# Mutating a minibinder against an ArsR family regulator

The starting design is an 89-residue minibinder that lays three helices against its target, a DNA-binding transcriptional regulator of the ArsR family from Chloroflexota.

Target sequence: MKTEINCVDFCKALSDPTRQKILELLLKEEKTVTDIVAIFNLSQPTISHHLEMLNRYGLLTSRKDGKQVFYRTDQAKVTWCCGKLMAKFEE

Starting design: SVTFDDPKDRKTAKKVRKAFEKVMRKKRKEYKKFKRKSGDIGAVLLFTDILVLKAFMEVGNGFPPSEREVAVEVIYDVFQLANEEANNQ

Predicted complex (target, then binder):
Amino acid sequence: MKTEINCVDFCKALSDPTRQKILELLLKEEKTVTDIVAIFNLSQPTISHHLEMLNRYGLLTSRKDGKQVFYRTDQAKVTWCCGKLMAKFEE
Amino acid sequence: SVTFDDPKDRKTAKKVRKAFEKVMRKKRKEYKKFKRKSGDIGAVLLFTDILVLKAFMEVGNGFPPSEREVAVEVIYDVFQLANEEANNQ
Repeated sequence: MKTEINCVDFCKALSDPTRQKILELLLKEEKTVTDIVAIFNLSQPTISHHLEMLNRYGLLTSRKDGKQVFYRTDQAKVTWCCGKLMAKFEE
Repeated sequence: SVTFDDPKDRKTAKKVRKAFEKVMRKKRKEYKKFKRKSGDIGAVLLFTDILVLKAFMEVGNGFPPSEREVAVEVIYDVFQLANEEANNQ
């Protein structure tokens, strides 16, 4: 199934606090790079770098609308890894 | 299973494991409360994802950048051990 991912890569994606916040933000709503830059006190090249890392780990999907690209966190892949971890702590 | 040759890294790994387990037990309690109140499986899954992401952040904030690579490897080891235990049951 395409929902299975390497959870090592998931953990590596979360090694940066800003990248964690971006991933969480994009779980709730798709956004463009410009939208994300407006939310964070960081440069556009820095935000673009974090998006490239998340995309390389397979944690983002995107769609084009004209010249804009909208990013969203691939919730199924995040849930796959998070579900395994939450199950570890079930009673 | 992850091991470290450097005694300093082994000490860090032990601290990270204890911290992560403590945070995850707290998040599990929040999860159980929310699951009992909600009949919407999609809302429960999203809430669970956010809880786990917050657990990573809480643990990461407790360790300096020089120790974060060890912390990530330990947290992944917890994932792998949990997955293996589920498969063996």

The binder's first helix rests on target Leu85, Met86 and Phe89. Its second reaches from target Thr79 and Cys82 across to Gln20 and Glu24, and its third covers target Cys11, Lys84 and Lys88.

All structures and binding effects here are computed predictions, not laboratory measurements. Every mutation is in the binder, and each mutant is compared with the current lead, the best design so far.

## 1. Tyr76Ala

Problem: Tyr76, in helix 3, lies against target Val8 and Cys11. What happens to binding with alanine there?

Solution: Predicted binding increases, and Tyr76Ala is kept. Alanine touches the same residues, so the bulky ring may be more than this spot comfortably holds.

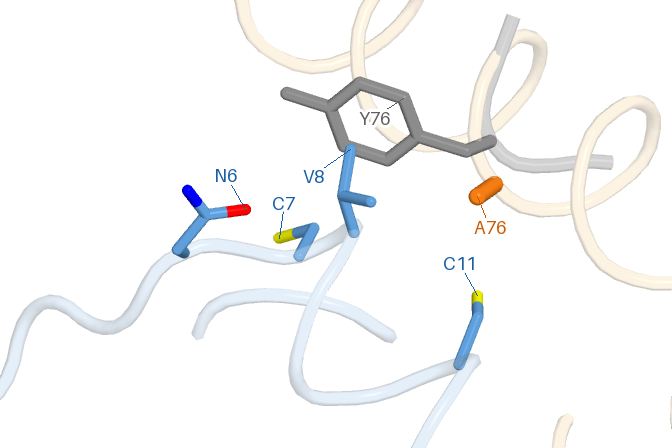
Tyr76Ala near target Val8 and Cys11, with the old side chain gray, the new one orange and target residues blue. Dashes in these pictures mark polar contacts in a single prediction; some don't hold up in repeat predictions, and the text doesn't count them.

## 2. Asp49Leu and Asn83Asp

Problem: Asp49, in helix 2, hydrogen-bonds to target Gln75 and Thr79, while Asn83, in helix 3, touches target Lys84. Is the double mutant likely to gain or lose affinity?

Solution: It is predicted to lose affinity, so both mutations are dropped. Leu49 trades the hydrogen bonds for nonpolar contacts, and Asp83 still touches target Lys84. The lost bonds may matter, but the two effects cannot be separated.

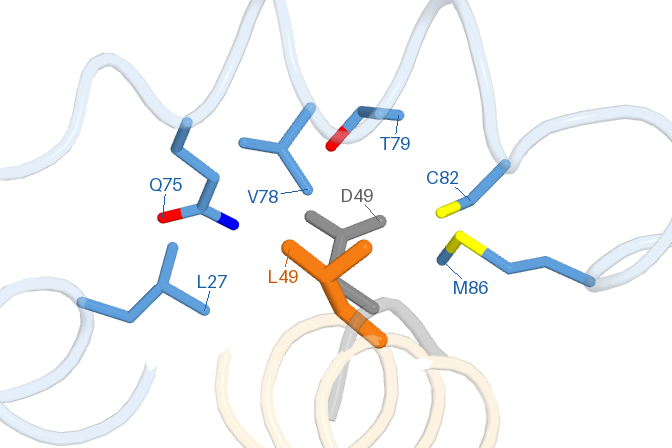
Asp49Leu near target Leu27, Gln75, Val78 and Thr79.

## 3. Leu53Arg

Problem: Leu53, in helix 2, nestles against target Phe10 and Leu23. Does the arginine mutant hold the target more tightly or more loosely?

Solution: Far more loosely, by prediction, and the lead stands. The mutant cannot be placed reliably on the target. A long, charged side chain probably suits this largely nonpolar patch poorly.

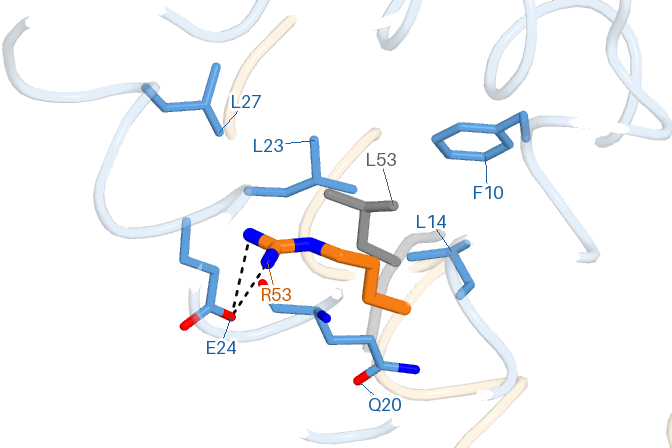
Leu53Arg among target Phe10, Leu14, Leu23 and Glu24.

## 4. Thr48Met

Problem: Thr48, in helix 2, contacts target Met86. Should methionine enhance or reduce affinity?

Solution: It is expected to enhance affinity greatly, and it joins the lead. Met48 reaches target Thr79, Cys82 and Gly83 as well as Met86, suggesting that its flexible, nonpolar chain fills space that threonine leaves empty.

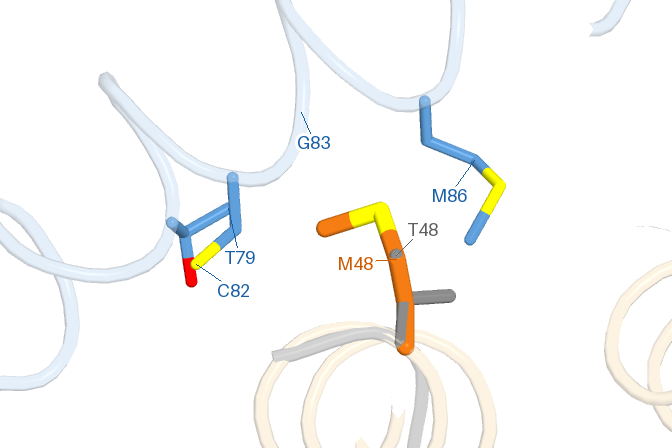
Thr48Met beside target Thr79, Cys82, Gly83 and Met86.

## 5. Asn83Glu

Problem: Asn83 leans on target Lys84. How does binding respond to glutamate?

Solution: Modelled binding rises, and Asn83Glu carries forward. Glu83 touches the same lysine without a salt bridge appearing, so the contacts alone do not explain the gain.

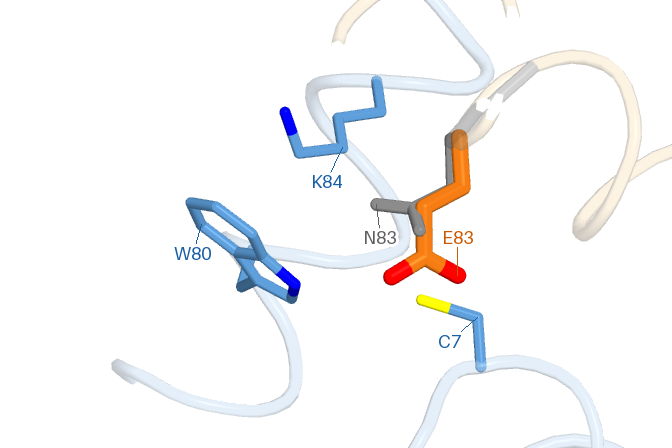
Asn83Glu with target Cys7, Trp80 and Lys84.

## 6. Arg28His and Leu81Glu

Problem: Arg28, in helix 1, touches target Met86, Phe89 and Glu90 and hydrogen-bonds to the Phe89 backbone. Leu81, in helix 3, has no lasting target contact. Does this pair gain or lose affinity?

Solution: A gain is predicted, and both are kept. His28 preserves arginine's contacts and adds a hydrogen bond to target Glu90, while Glu81 forms a salt bridge with target Lys88. Either or both could be responsible.

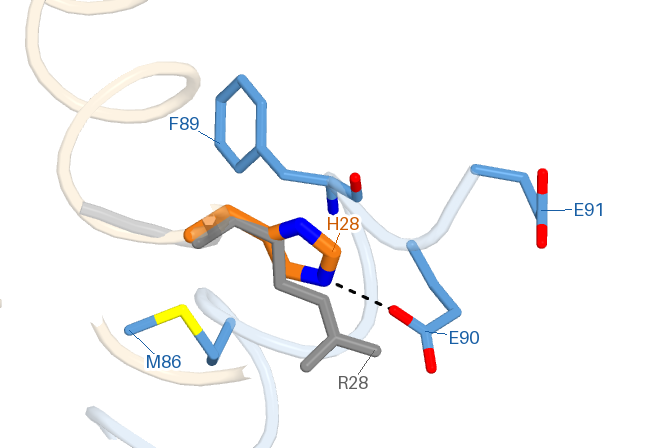
Arg28His beside target Met86, Phe89 and Glu90.

## 7. Phe79Asn

Problem: Phe79, in helix 3, sits among target Cys7, Phe10, Cys11, Cys81 and Leu85. Does binding improve or worsen with asparagine?

Solution: Computed binding is far worse, and Phe79 stays. No dependable bound arrangement emerges, probably because a small polar amide cannot replace an aromatic ring in this hydrophobic pocket.

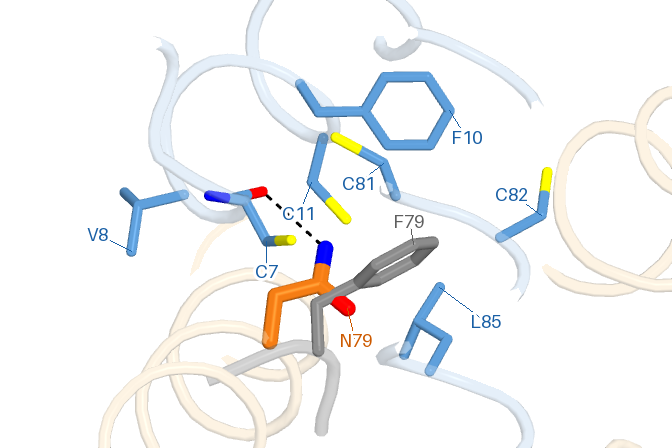
Phe79Asn among target Cys7, Phe10, Cys11, Cys81 and Leu85.

## 8. Glu21Met

Problem: Glu21, in helix 1, rests against target Phe89. Would methionine enhance or reduce affinity?

Solution: Neither is expected, so the lead is unchanged. Met21 meets the same ring, and its greasier side chain seems to add little.

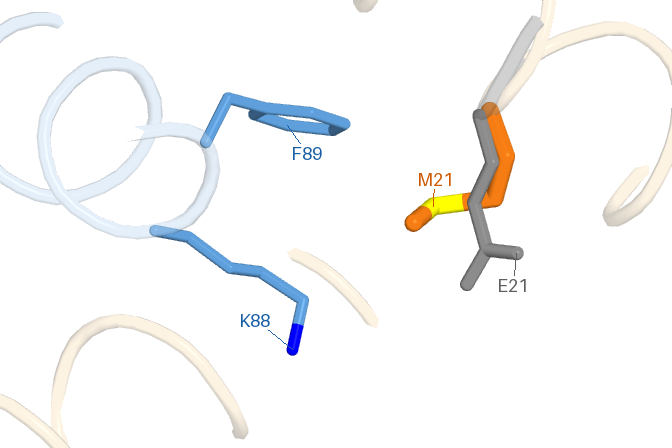
Glu21Met near target Lys88 and Phe89.

## 9. Asp49Asn

Problem: Asp49 touches target Val78 and hydrogen-bonds to target Gln75 and Thr79. What does neutral asparagine do to binding?

Solution: Predicted binding stays about level, and Asp49 remains. Asn49 loses the bond to target Gln75 but keeps the one to Thr79, suggesting that the charge is dispensable.

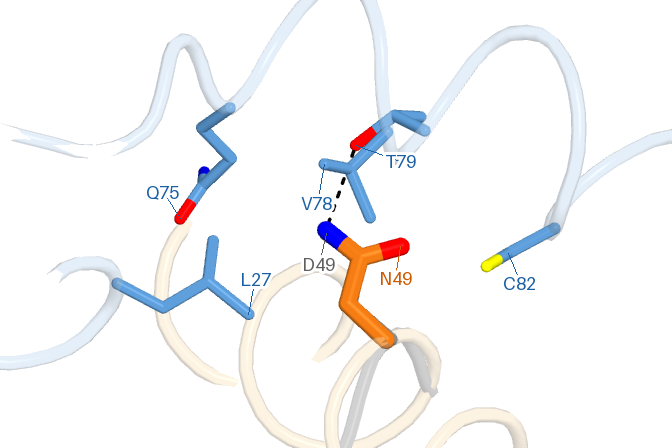
Asp49Asn beside target Gln75, Val78 and Thr79.

## 10. Gly60His

Problem: Gly60, in helix 2, makes no consistent contact with the target. Is the histidine mutant likely to gain or lose affinity?

Solution: The prediction is a gain, and Gly60His enters the lead. His60 lies against target Ser15 and hydrogen-bonds to target Gln20. Having a side chain here plausibly extends the interface.

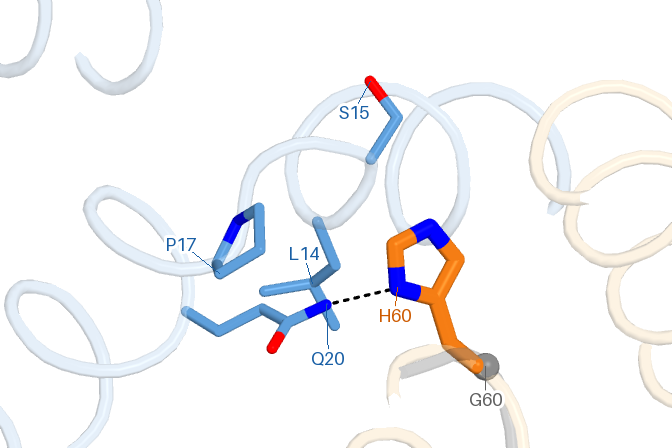
Gly60His near target Ser15, Pro17 and Gln20.

## 11. Asp49Asn

Problem: With His60 in place, Asp49 still hydrogen-bonds to target Gln75 and Thr79. Is asparagine better or worse in this setting?

Solution: Neither, by prediction, and it is not kept. Asn49 again holds on to target Val78 and Thr79, which apparently suffices.

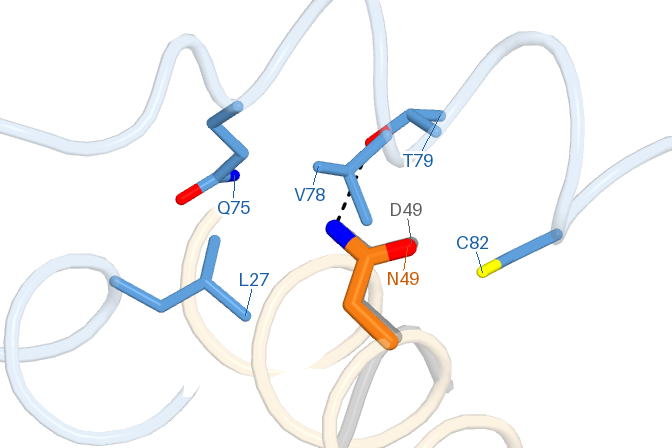
Asp49Asn with target Leu27, Gln75, Val78 and Thr79.

## 12. Phe20Lys

Problem: Phe20, in helix 1, presses on target Leu85. Should lysine enhance or reduce affinity?

Solution: It is expected to reduce affinity sharply, so Phe20 stays. Lys20 finds no stable partner on the target, and binder Phe79 loses touch with target Phe10. The ring at position 20 may support the surrounding hydrophobic packing.

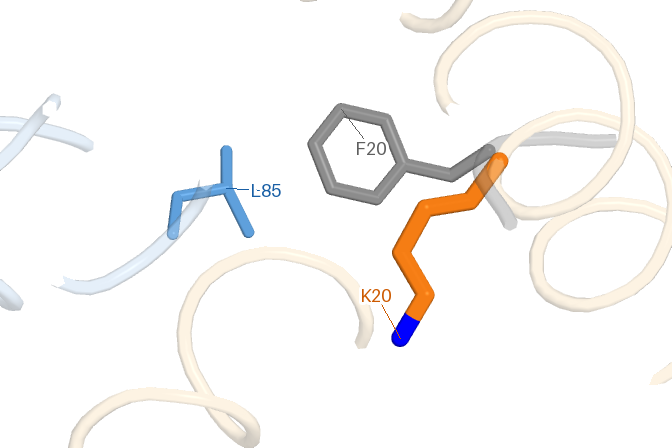
Phe20Lys beside target Leu85.

## 13. Leu53Ile

Problem: In the current lead, Leu53 rests against target Glu24. What happens to binding with isoleucine?

Solution: Modelled binding hardly moves, and leucine is retained. Ile53 only grazes its target neighbours, including Phe10, Leu23 and Glu24, but its similar size and nonpolar character may be enough.

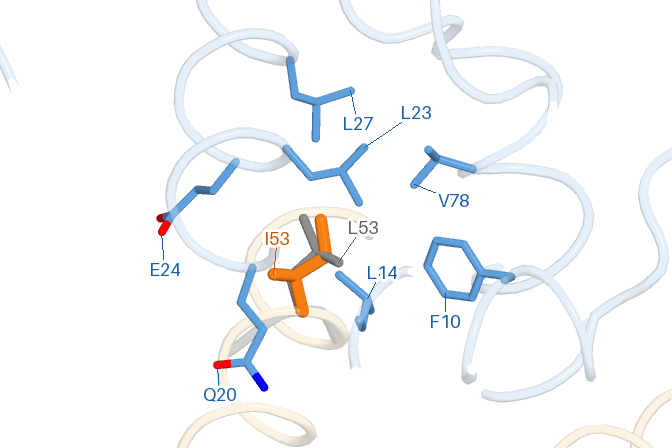
Leu53Ile among target Phe10, Leu23, Glu24 and Leu27.

## 14. Asn87Glu

Problem: Asn87, in helix 3, just brushes target Lys84. Would the glutamate mutant gain or lose affinity?

Solution: Affinity is predicted to hold, and the lead stands. Glu87 makes no persistent target contact, so it probably lies too far out to contribute.

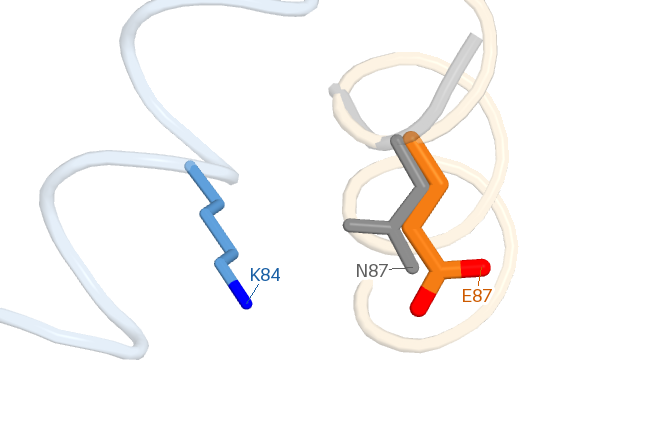
Asn87Glu near target Lys84.

## 15. Glu83Ala

Problem: Glu83 lies against target Lys84. Does binding get better or worse with alanine?

Solution: Computed binding is about the same, and Glu83 stays. Ala83 scarcely reaches the lysine, which argues against charge attraction as the reason for glutamate's earlier advantage over asparagine.

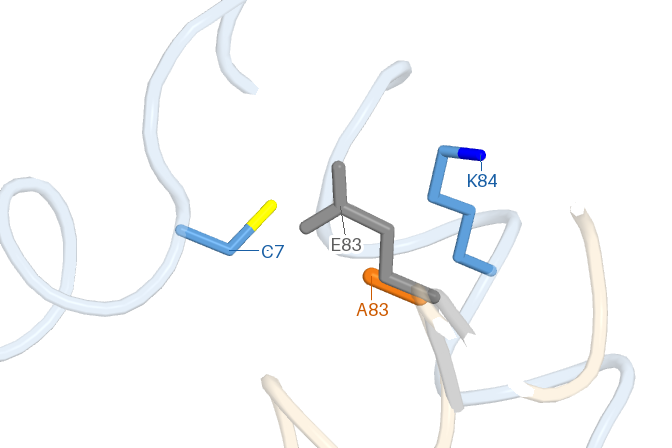
Glu83Ala with target Cys7 and Lys84.

## 16. His60Phe

Problem: His60 touches target Ser15 and hydrogen-bonds to target Gln20. Is phenylalanine affinity-enhancing or affinity-reducing?

Solution: It is expected to be neither, so histidine remains. Phe60 gives up the hydrogen bond but still covers target Ser15, suggesting that the ring's packing matters more than the bond.

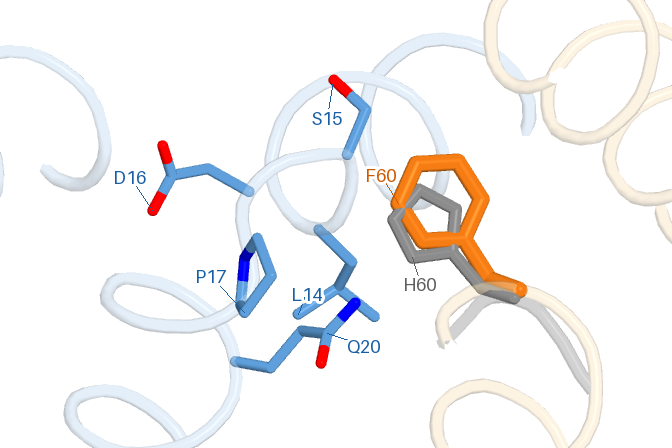
His60Phe near target Ser15, Pro17 and Gln20.

## What this target wants

The best design of the series carries Arg28His, Thr48Met, Gly60His, Tyr76Ala, Leu81Glu and Asn83Glu. It is predicted to bind far better than the start, and its interface is modelled with confidence.

Final design: SVTFDDPKDRKTAKKVRKAFEKVMRKKHKEYKKFKRKSGDIGAVLLFMDILVLKAFMEVHNGFPPSEREVAVEVIADVFQEAEEEANNQ

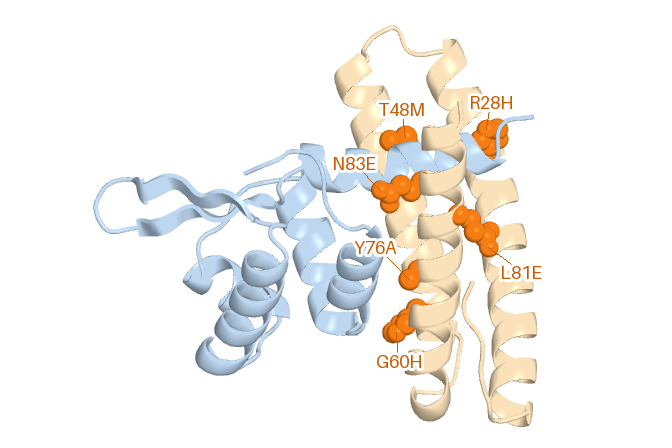
The final complex, with the target pale blue, the binder pale orange and side chains that differ from the start as orange spheres.

The predictions favor a hydrophobic centre. Binder Phe79 fills the pocket around target Phe10 and Cys11, binder Phe20 covers target Leu85, and binder position 53 takes leucine or isoleucine. Methionine at 48, stretching along the target from Cys82 to Met86, gives the one large predicted gain.

Around that centre, they favor small alanine over tyrosine at binder position 76, a ring over glycine at 60, and aspartate or asparagine at 49 to hydrogen-bond with target Thr79. Binder His28 and Glu81, facing target Glu90 and Lys88, are supported only as a pair. Glutamate and alanine serve about equally at 83, and the mutations at 21 and 87 change little.

Above all, the predictions favor keeping charged or polar side chains out of binder positions 20, 53 and 79.